Scientist: The target is a TlpA family protein disulfide reductase from Ichthyocystis: MVGIDGKLATVRAEPGQVVFSNFWGTWCDSCEKEINLILGLYRDYFPLSVKFVSVAVDSIEDVVVFNKKKMITYPVYVSDISAIRFLLKYGDSSGVLPFTLVAHGRFRRAFVGELKDKAIREFIDKELCLVRKDVGL

The starting minibinder is: QLKKFKLTPKQERVLSIYERMKNIVEEIFKNNGEMKESEAKKLLKSLLKGYNKLAKKKPKEEVEYEGEYDDDFIIQ

The two are predicted to dock like this:
């Protein structure tokens, strides 16, 4: 996948880090509806070392314009439709957007469709508690 | 040592829907000298949007995924 600067990108997590990955597109109305929710998650969880990965299944040109309009503050990457393979593997059986994957070590939890604020926050909070216990710091 | 993960035949059929939409728009653009690239992009987005709406009408047939994943988490 490619960053909005047009350069190839690989995204890696630190050991034990919770990773929030969201797949969307500028053409996706329900994706647009949840942007403010995700901005709030970023504000609240980025300081707690949650890694945010936003992947737009779109063109770089359209994403750049859209991100400026929506004032998106988290890092955004761009992919072609090959990203749909990832969605299908992780339980998005129809390959629909939006799609969110929360990863913690070997564990993965998929949220297909528009996020519910309470549900996603409860899950991230739970995983952050487990990360602290597992690391024993 | 990373292998491209394999999809089931059902998953491959879903991926092929996306590939067909892309290919159809590319053929229309290739064969229509008056069509602008921006119009081709708009057509593809309309198709993607339409599929997304139709496929969501049955989102409850599948349970959200939760489980262990043995491969390293790398998005590339």
């Amino acid at each position: 996948m490619v960053g909005i600067d047009g350069k190839l990108a690989t995204v890696r997590a630190e050991p034990g880090q919770v990773v929030f990955s969201n797949f969307w597109g500028t053409w996706c109305d329900s994706c647009e509806k949840e942007i403010n929710l995700i901005l709030g998650l970023y504000r609240d969880y980025f300081p707690l070392s949650v890694k945010f990965v936003s992947v737009a299944v779109d063109s770089i040109e359209d994403v750049v314009v859209f991100n400026k309009k929506k004032m998106i503050t988290y890092p955004v990457y761009v992919s072609d439709i090959s990203a749909i393979r990832f969605l299908l593997k992780y339980g998005d059986s129809s390959g629909v957007l939006p799609f969110t994957l929360v990863a913690h070590g070997r564990f993965r939890r998929a949220f297909v469709g528009e996020l519910k604020d309470k549900a996603i926050r409860e899950f991230i909070d739970k995983e952050l508690c487990l990360v602290r216990k597992d690391v024993g710091l | 040592q990373l292998k491209k993960f394999k999809l089931t035949p059902k998953q491959e059929r879903v991926l092929s829907i996306y590939e067909r939409m892309k290919n159809i728009v590319e053929e229309i653009f290739k064969n229509n000298g008056e069509m602008k690239e921006s119009e081709a992009k708009k057509l593809l987005k309309s198709l993607l949007k339409g599929y997304n709406k139709l496929a969501k009408k049955k989102p409850k047939e599948e349970v959200e995924y939760e489980g262990e994943y043995d491969d390293d988490f790398i998005i590339q």

Colleague: All structures and effects here are computational predictions, assessed at the binding interface rather than measured.

Scientist: Is the L48F, E62R mutant predicted to lose affinity?

Colleague: Yes, sharply. In the parent, the best design so far, Leu48 on helix 2 rests against target Trp27, and loop residue Glu62 hydrogen-bonds to target Ser93. The mutant cannot be placed reliably. Extra bulk or reversed charge could be responsible.

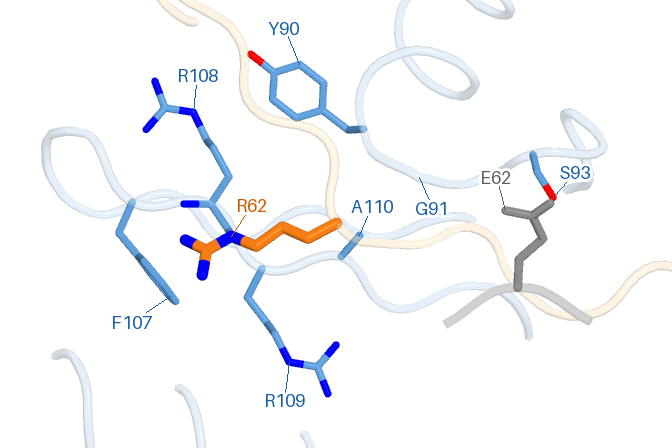
E62R on the parent's pose near target Ser93 and Arg109, with the old side chain gray, the new orange and target residues blue. These views use one predicted model apiece and draw its polar contacts as dashes; the description keeps to bonds found in a majority of the models.

Scientist: Describe the predicted affinity change from Q11E.

Colleague: It falls steeply, and the binding mode becomes uncertain. Gln11, on helix 1, touches target Leu88 and hydrogen-bonds to its backbone. Glutamate has a similar shape but cannot donate a hydrogen bond, which may be the problem.

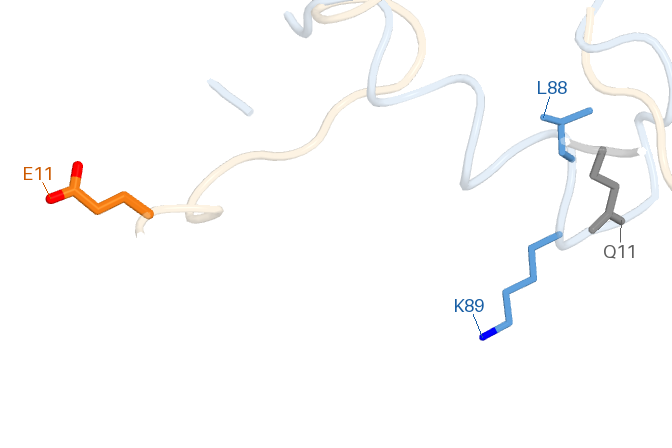
Q11E on the parent's pose, beside target Leu88 and Lys89.

Scientist: Should E12D with L15D make the binder stick better?

Colleague: No, predicted binding is much worse, with no dependable placement. On helix 1, Glu12 forms a salt bridge with target Arg85, while Leu15 covers target Ile84 and Arg85. Shortening the acid and putting charge into a greasy contact could both hurt.

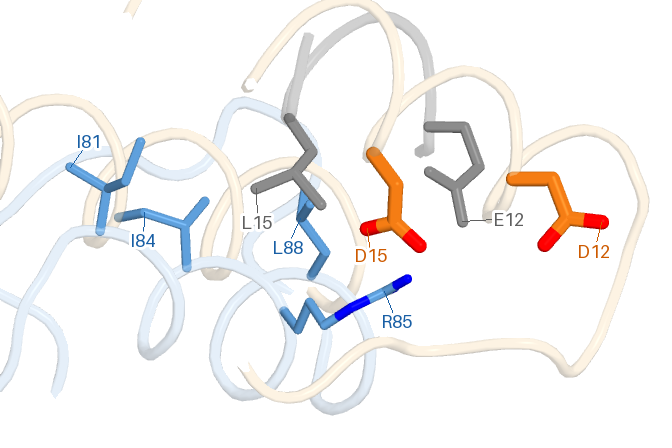
E12D and L15D on the parent's pose, near target Ile84, Arg85 and Leu88.

Scientist: Does I17T lose affinity in the model?

Colleague: Yes, predicted affinity drops. Neither residue at this helix 1 position keeps contact with the target, yet binder Phe5 loses target Arg85 and Phe86, and binder Glu66 loses target Phe107. Threonine favors helices less, so the effect may be indirect.

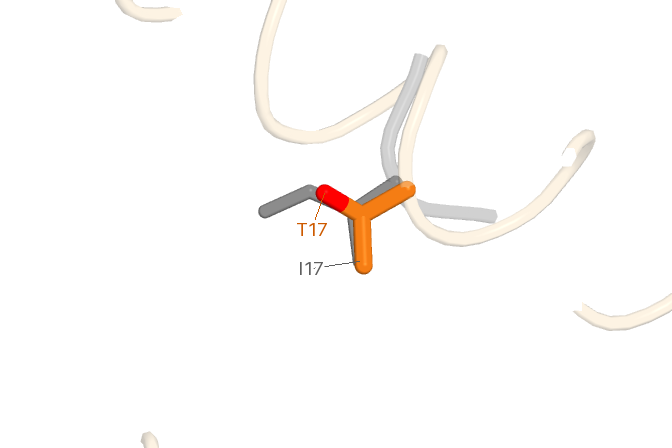
I17T, with no target residue close enough to draw.

Scientist: How does predicted affinity respond to E66M with I75L?

Colleague: It holds about steady, so the parent stays. Both lie in the binder's C-terminal loop. Met66 gives up glutamate's salt bridge to target Arg109. Leu75 keeps target Phe86 but loses Met1, Val53 and a backbone bond to Val11. The contacts don't explain why these losses cost so little.

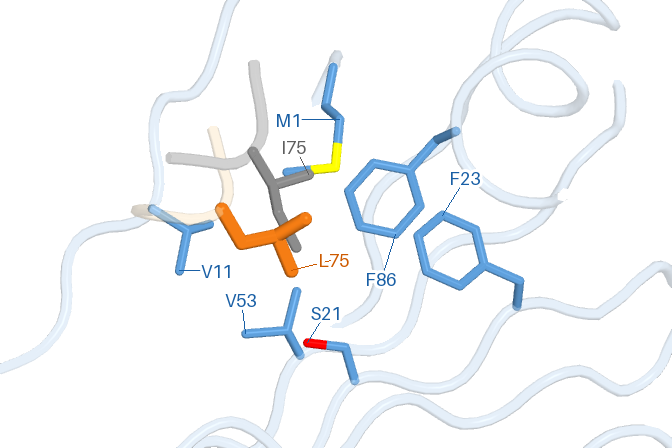
I75L among target Met1, Val11, Val53 and Phe86.

Scientist: Is Q11I expected to improve binding?

Colleague: No, predicted binding is far worse, and the docking is unreliable. Isoleucine could offer target Leu88 a hydrophobic surface but, like glutamate, cannot donate to its backbone. That suggests the glutamine amide matters.

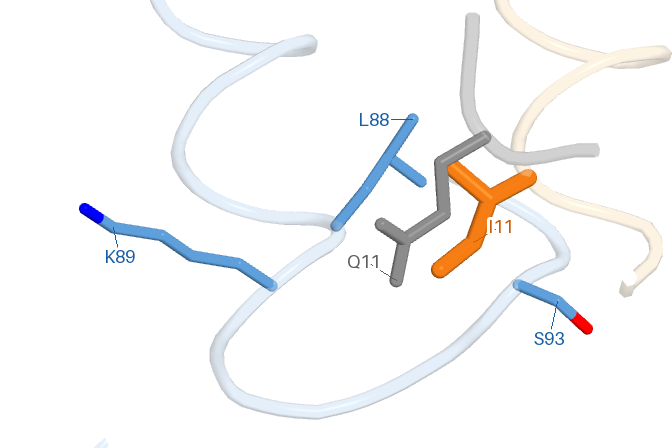
Q11I near target Leu88, Lys89 and Ser93.

Scientist: Does the Y18M, E66I mutant lose predicted affinity?

Colleague: Yes, affinity is lost, and its position on the target is doubtful. Tyr18, on helix 1, lies against target Ile81 and Ile84 and hydrogen-bonds to the Gly95 backbone. Methionine lacks its ring and hydroxyl, but isoleucine also removes Glu66's salt bridge, so neither substitution is isolated.

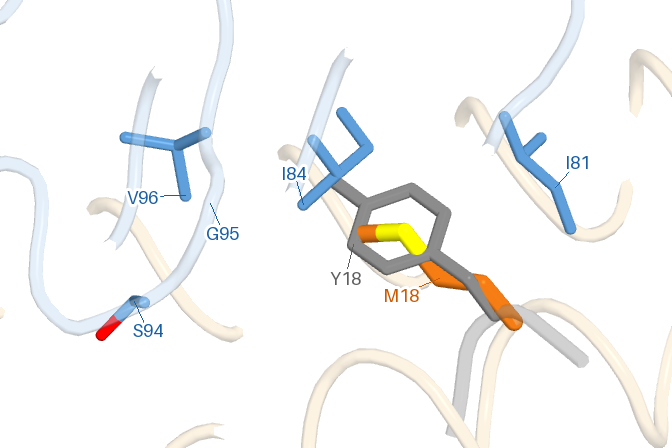
Y18M near target Ile81, Ile84 and Gly95.

Scientist: Describe the predicted effect of E61N with E66R.

Colleague: Predicted affinity rises, and this becomes the parent. Loop position 61 makes no lasting contact either way. Arg66 still touches target Arg109, but trades a salt bridge for like charges nearby, Arg109 and Lys126. Binder Asp71 gains a backbone hydrogen bond to target Arg108, and binder Phe73 reaches target Ala13. The loop may settle better overall, though neither substitution alone can be credited.

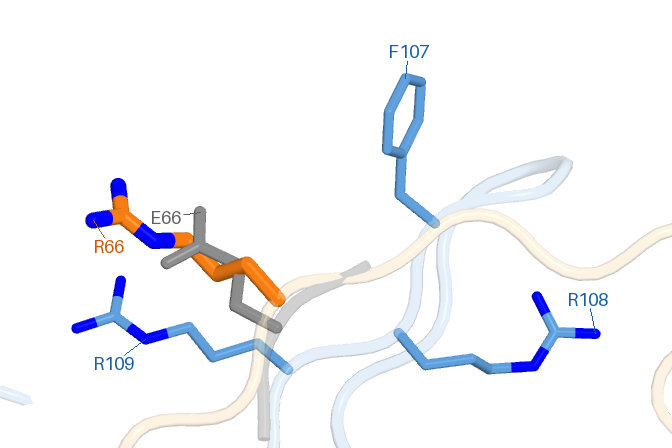
E66R beside target Phe107, Arg108 and Arg109.

Scientist: Should K49R with F73I strengthen binding?

Colleague: No, predicted binding worsens. On helix 2, Arg49 keeps lysine's salt bridge to target Asp29 and adds contact with Trp27. In the loop, Phe73 spans target Ala13, Val19, Phe86, Ala103 and Arg108, whereas Ile73 retains only Phe86. An underfilled pocket is plausible, though the substitutions come together.

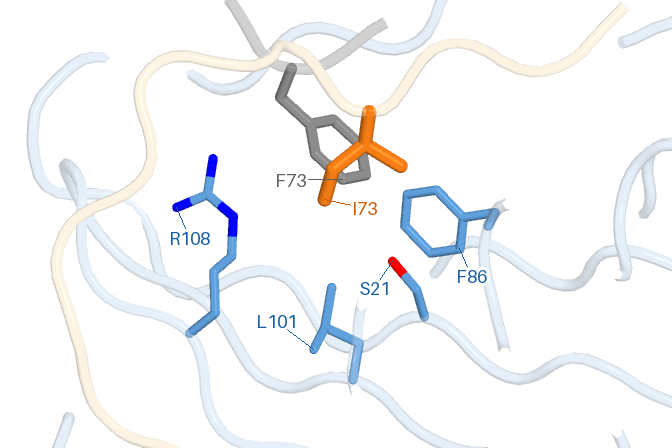
F73I near target Phe86, Leu101 and Arg108, with the parent laid onto the mutant's pose.

Scientist: Is L7F predicted to cost affinity?

Colleague: No, it gains predicted affinity and is carried forward. In the N-terminal loop, Phe7 contacts target Arg85 and Leu88 as leucine does, probably covering them more fully. Binder Leu15 also picks up target Leu88, and binder Phe73 picks up target Leu101.

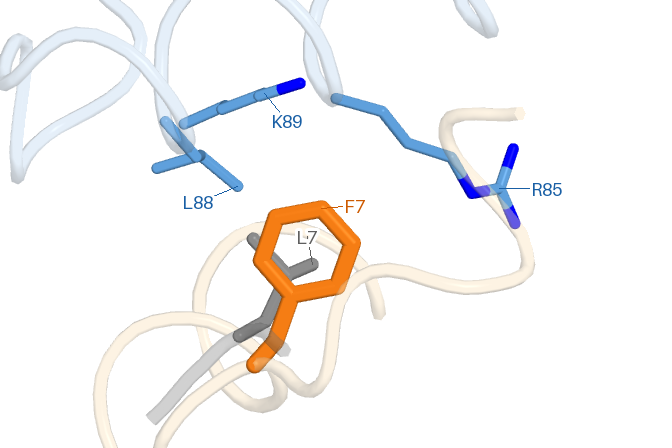
L7F beside target Arg85, Leu88 and Lys89.

Scientist: What happens to predicted affinity with I74V?

Colleague: It holds steady, and the parent stays. Either side chain at this loop position leans on target Arg12, so the extra carbon seems dispensable, although a few contacts elsewhere lapse.

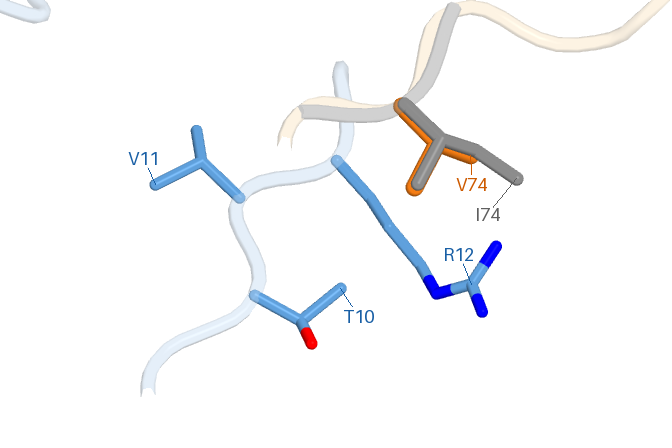
I74V alongside target Thr10, Val11 and Arg12.

Scientist: Does K22Q make the modelled binder stick better?

Colleague: No, predicted binding stays roughly level, so Lys22 remains. Both residues touch target Ile81 from helix 1, suggesting that this contact needs no charge. Binder Glu19 gains a salt bridge to target Arg85, while binder Leu15 loses target Ile84.

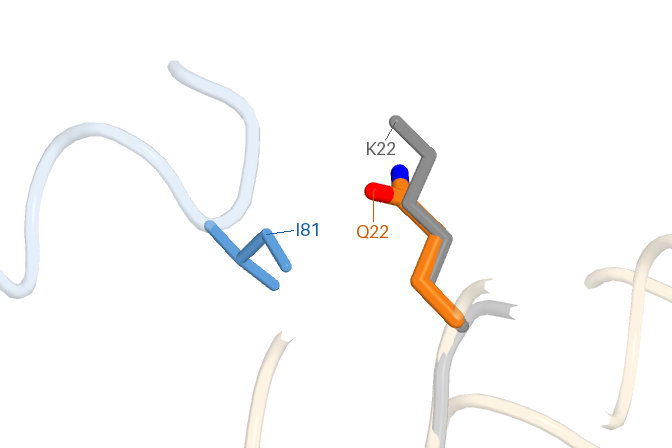
K22Q next to target Ile81.

Scientist: Does L48A lose predicted affinity?

Colleague: Yes, heavily, and no trustworthy complex emerges. Alanine is probably too small to replace leucine against target Trp27. Since the mutant containing Phe48 also fares badly, fit may matter here, although that one carries E62R too.

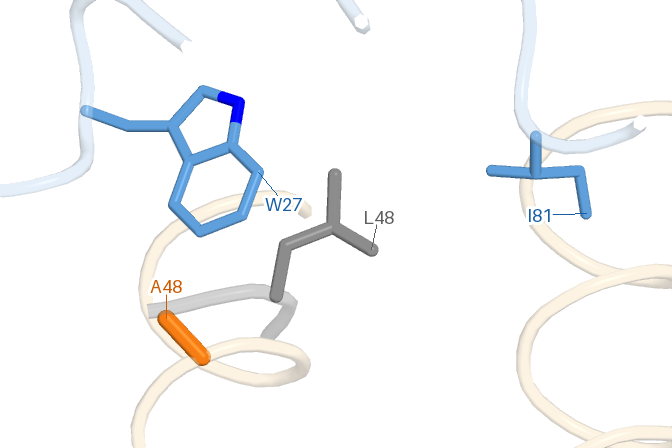
L48A on the parent's pose, near target Trp27 and Ile81.

Scientist: Describe the predicted affinity change from E19M with R66F.

Colleague: It falls sharply. On helix 1, Met19 makes fuller contact with target Ile81 than glutamate does. Phe66 only grazes target Arg106 and Phe107, whereas arginine sits against Phe107. Binder Leu15, Phe73 and Ile74 each lose a partner, but these shifts don't clearly explain so large a drop.

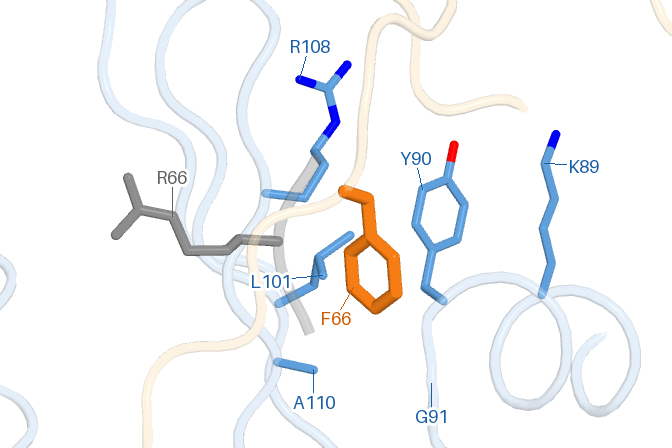
R66F near target Tyr90, Arg108 and Ala110, with the parent laid onto the mutant's pose.

Scientist: Should E64D improve binding?

Colleague: No, predicted binding is about unchanged, and the substitution is not kept. The shorter acid at this loop position still touches target Arg109 and forms the salt bridge, so either length appears to serve.

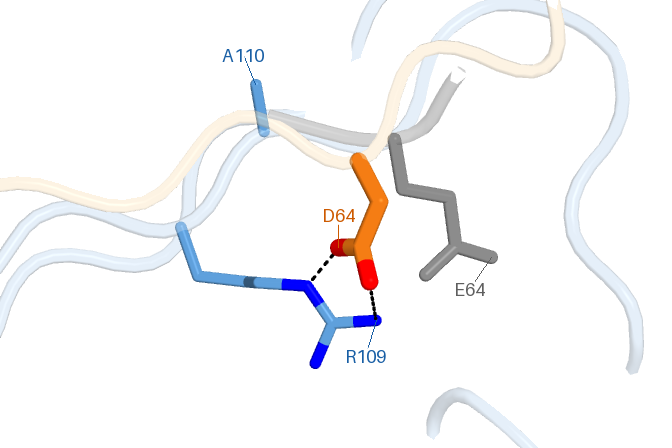
E64D beside target Arg109 and Ala110.

Scientist: Is the Y51F, Y65E mutant predicted to lose affinity?

Colleague: No, predicted affinity is preserved, and the parent stays. Phe51, on helix 2, loses tyrosine's hydrogen bond to the target's Ser94 backbone. Glu65 gives up tyrosine's contacts with target Gly91, Ala110 and Val112, merely brushing Arg108 and Arg109. New salt bridges may compensate: binder Arg66 to target Glu127, and binder Asp71 to target Arg108.

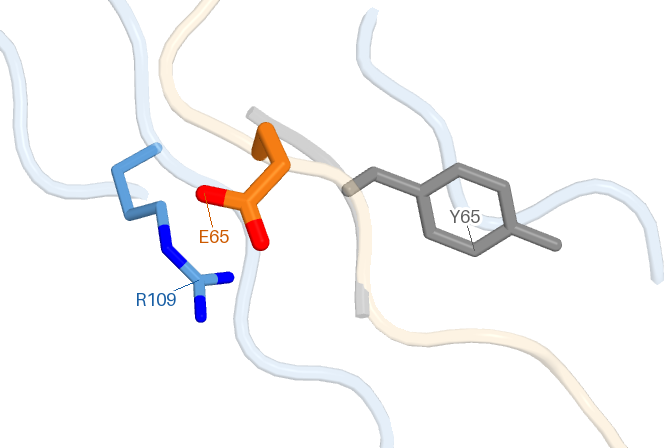
Y65E near target Arg109, with the parent laid onto the mutant's pose.

Scientist: How does predicted affinity change with Y65E and G67M?

Colleague: It rises, and both substitutions are kept. Glu65 again only skims the target, while Met67 retains glycine's backbone bond to target Arg108. Binder Glu64 gains a backbone hydrogen bond to target Arg109, and binder Arg66 reaches target Phe123 and Glu127. Replacing flexible glycine may steady the loop, but this mutant also differs from the previous one by keeping Tyr51, so methionine's share is uncertain.

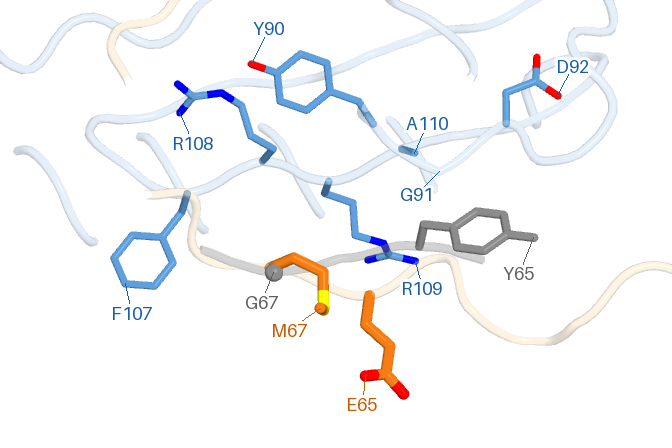
Y65E and G67M near target Phe107, Arg108 and Arg109.

Scientist: Which design is best overall?

Colleague: That mutant, carrying L7F, E61N, Y65E, E66R and G67M. It is predicted to bind far better than the starting design, with a confidently modelled interface. Its sequence is: QLKKFKFTPKQERVLSIYERMKNIVEEIFKNNGEMKESEAKKLLKSLLKGYNKLAKKKPKNEVEERMEYDDDFIIQ

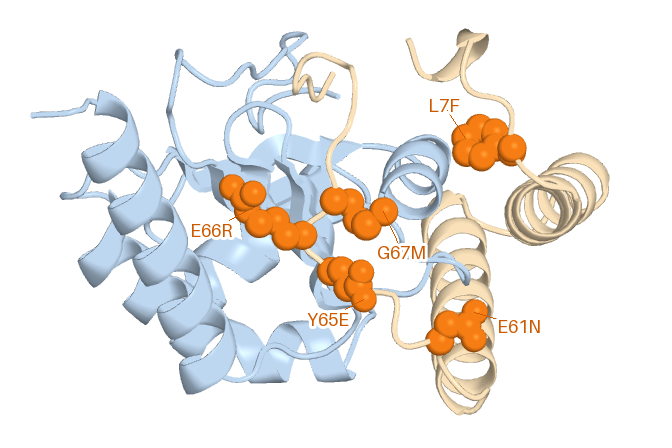
The final complex, with the target pale blue, the binder pale orange and side chains differing from the start as orange spheres.

Scientist: What does this target want from a binder?

Colleague: The predictions favor hydrophobic cover anchored by hydrogen bonds. Against the target helix spanning Ile81 to Leu88, they favor an aromatic ring at binder position 7 and a hydrogen-bond-donating glutamine at 11. Leu15 and Tyr18 extend that surface, though both are varied only in paired substitutions.

On helix 2, they favor leucine at 48 against target Trp27. Binder Lys45 and Lys49 meet the target's acidic Asp58, Asp62 and Asp29, while binder Asn52 and Lys56 bond to the backbone of target Leu97.

In the C-terminal loop, the best model pairs the binder's backbone with target Arg106 and Arg108. It puts acids at 70 and 71 against those arginines, arginine at 66 toward target Glu127, and Phe73 and Ile75 around target Phe86. Binder positions 22, 64 and 74 tolerate modest substitutions.

The predictions argue against removing the donor at 11, shrinking Leu48, or putting threonine at 17, even though that position makes no steady contact. Less certainly, they disfavor charge at 15 and losing the rings at 18 and 73.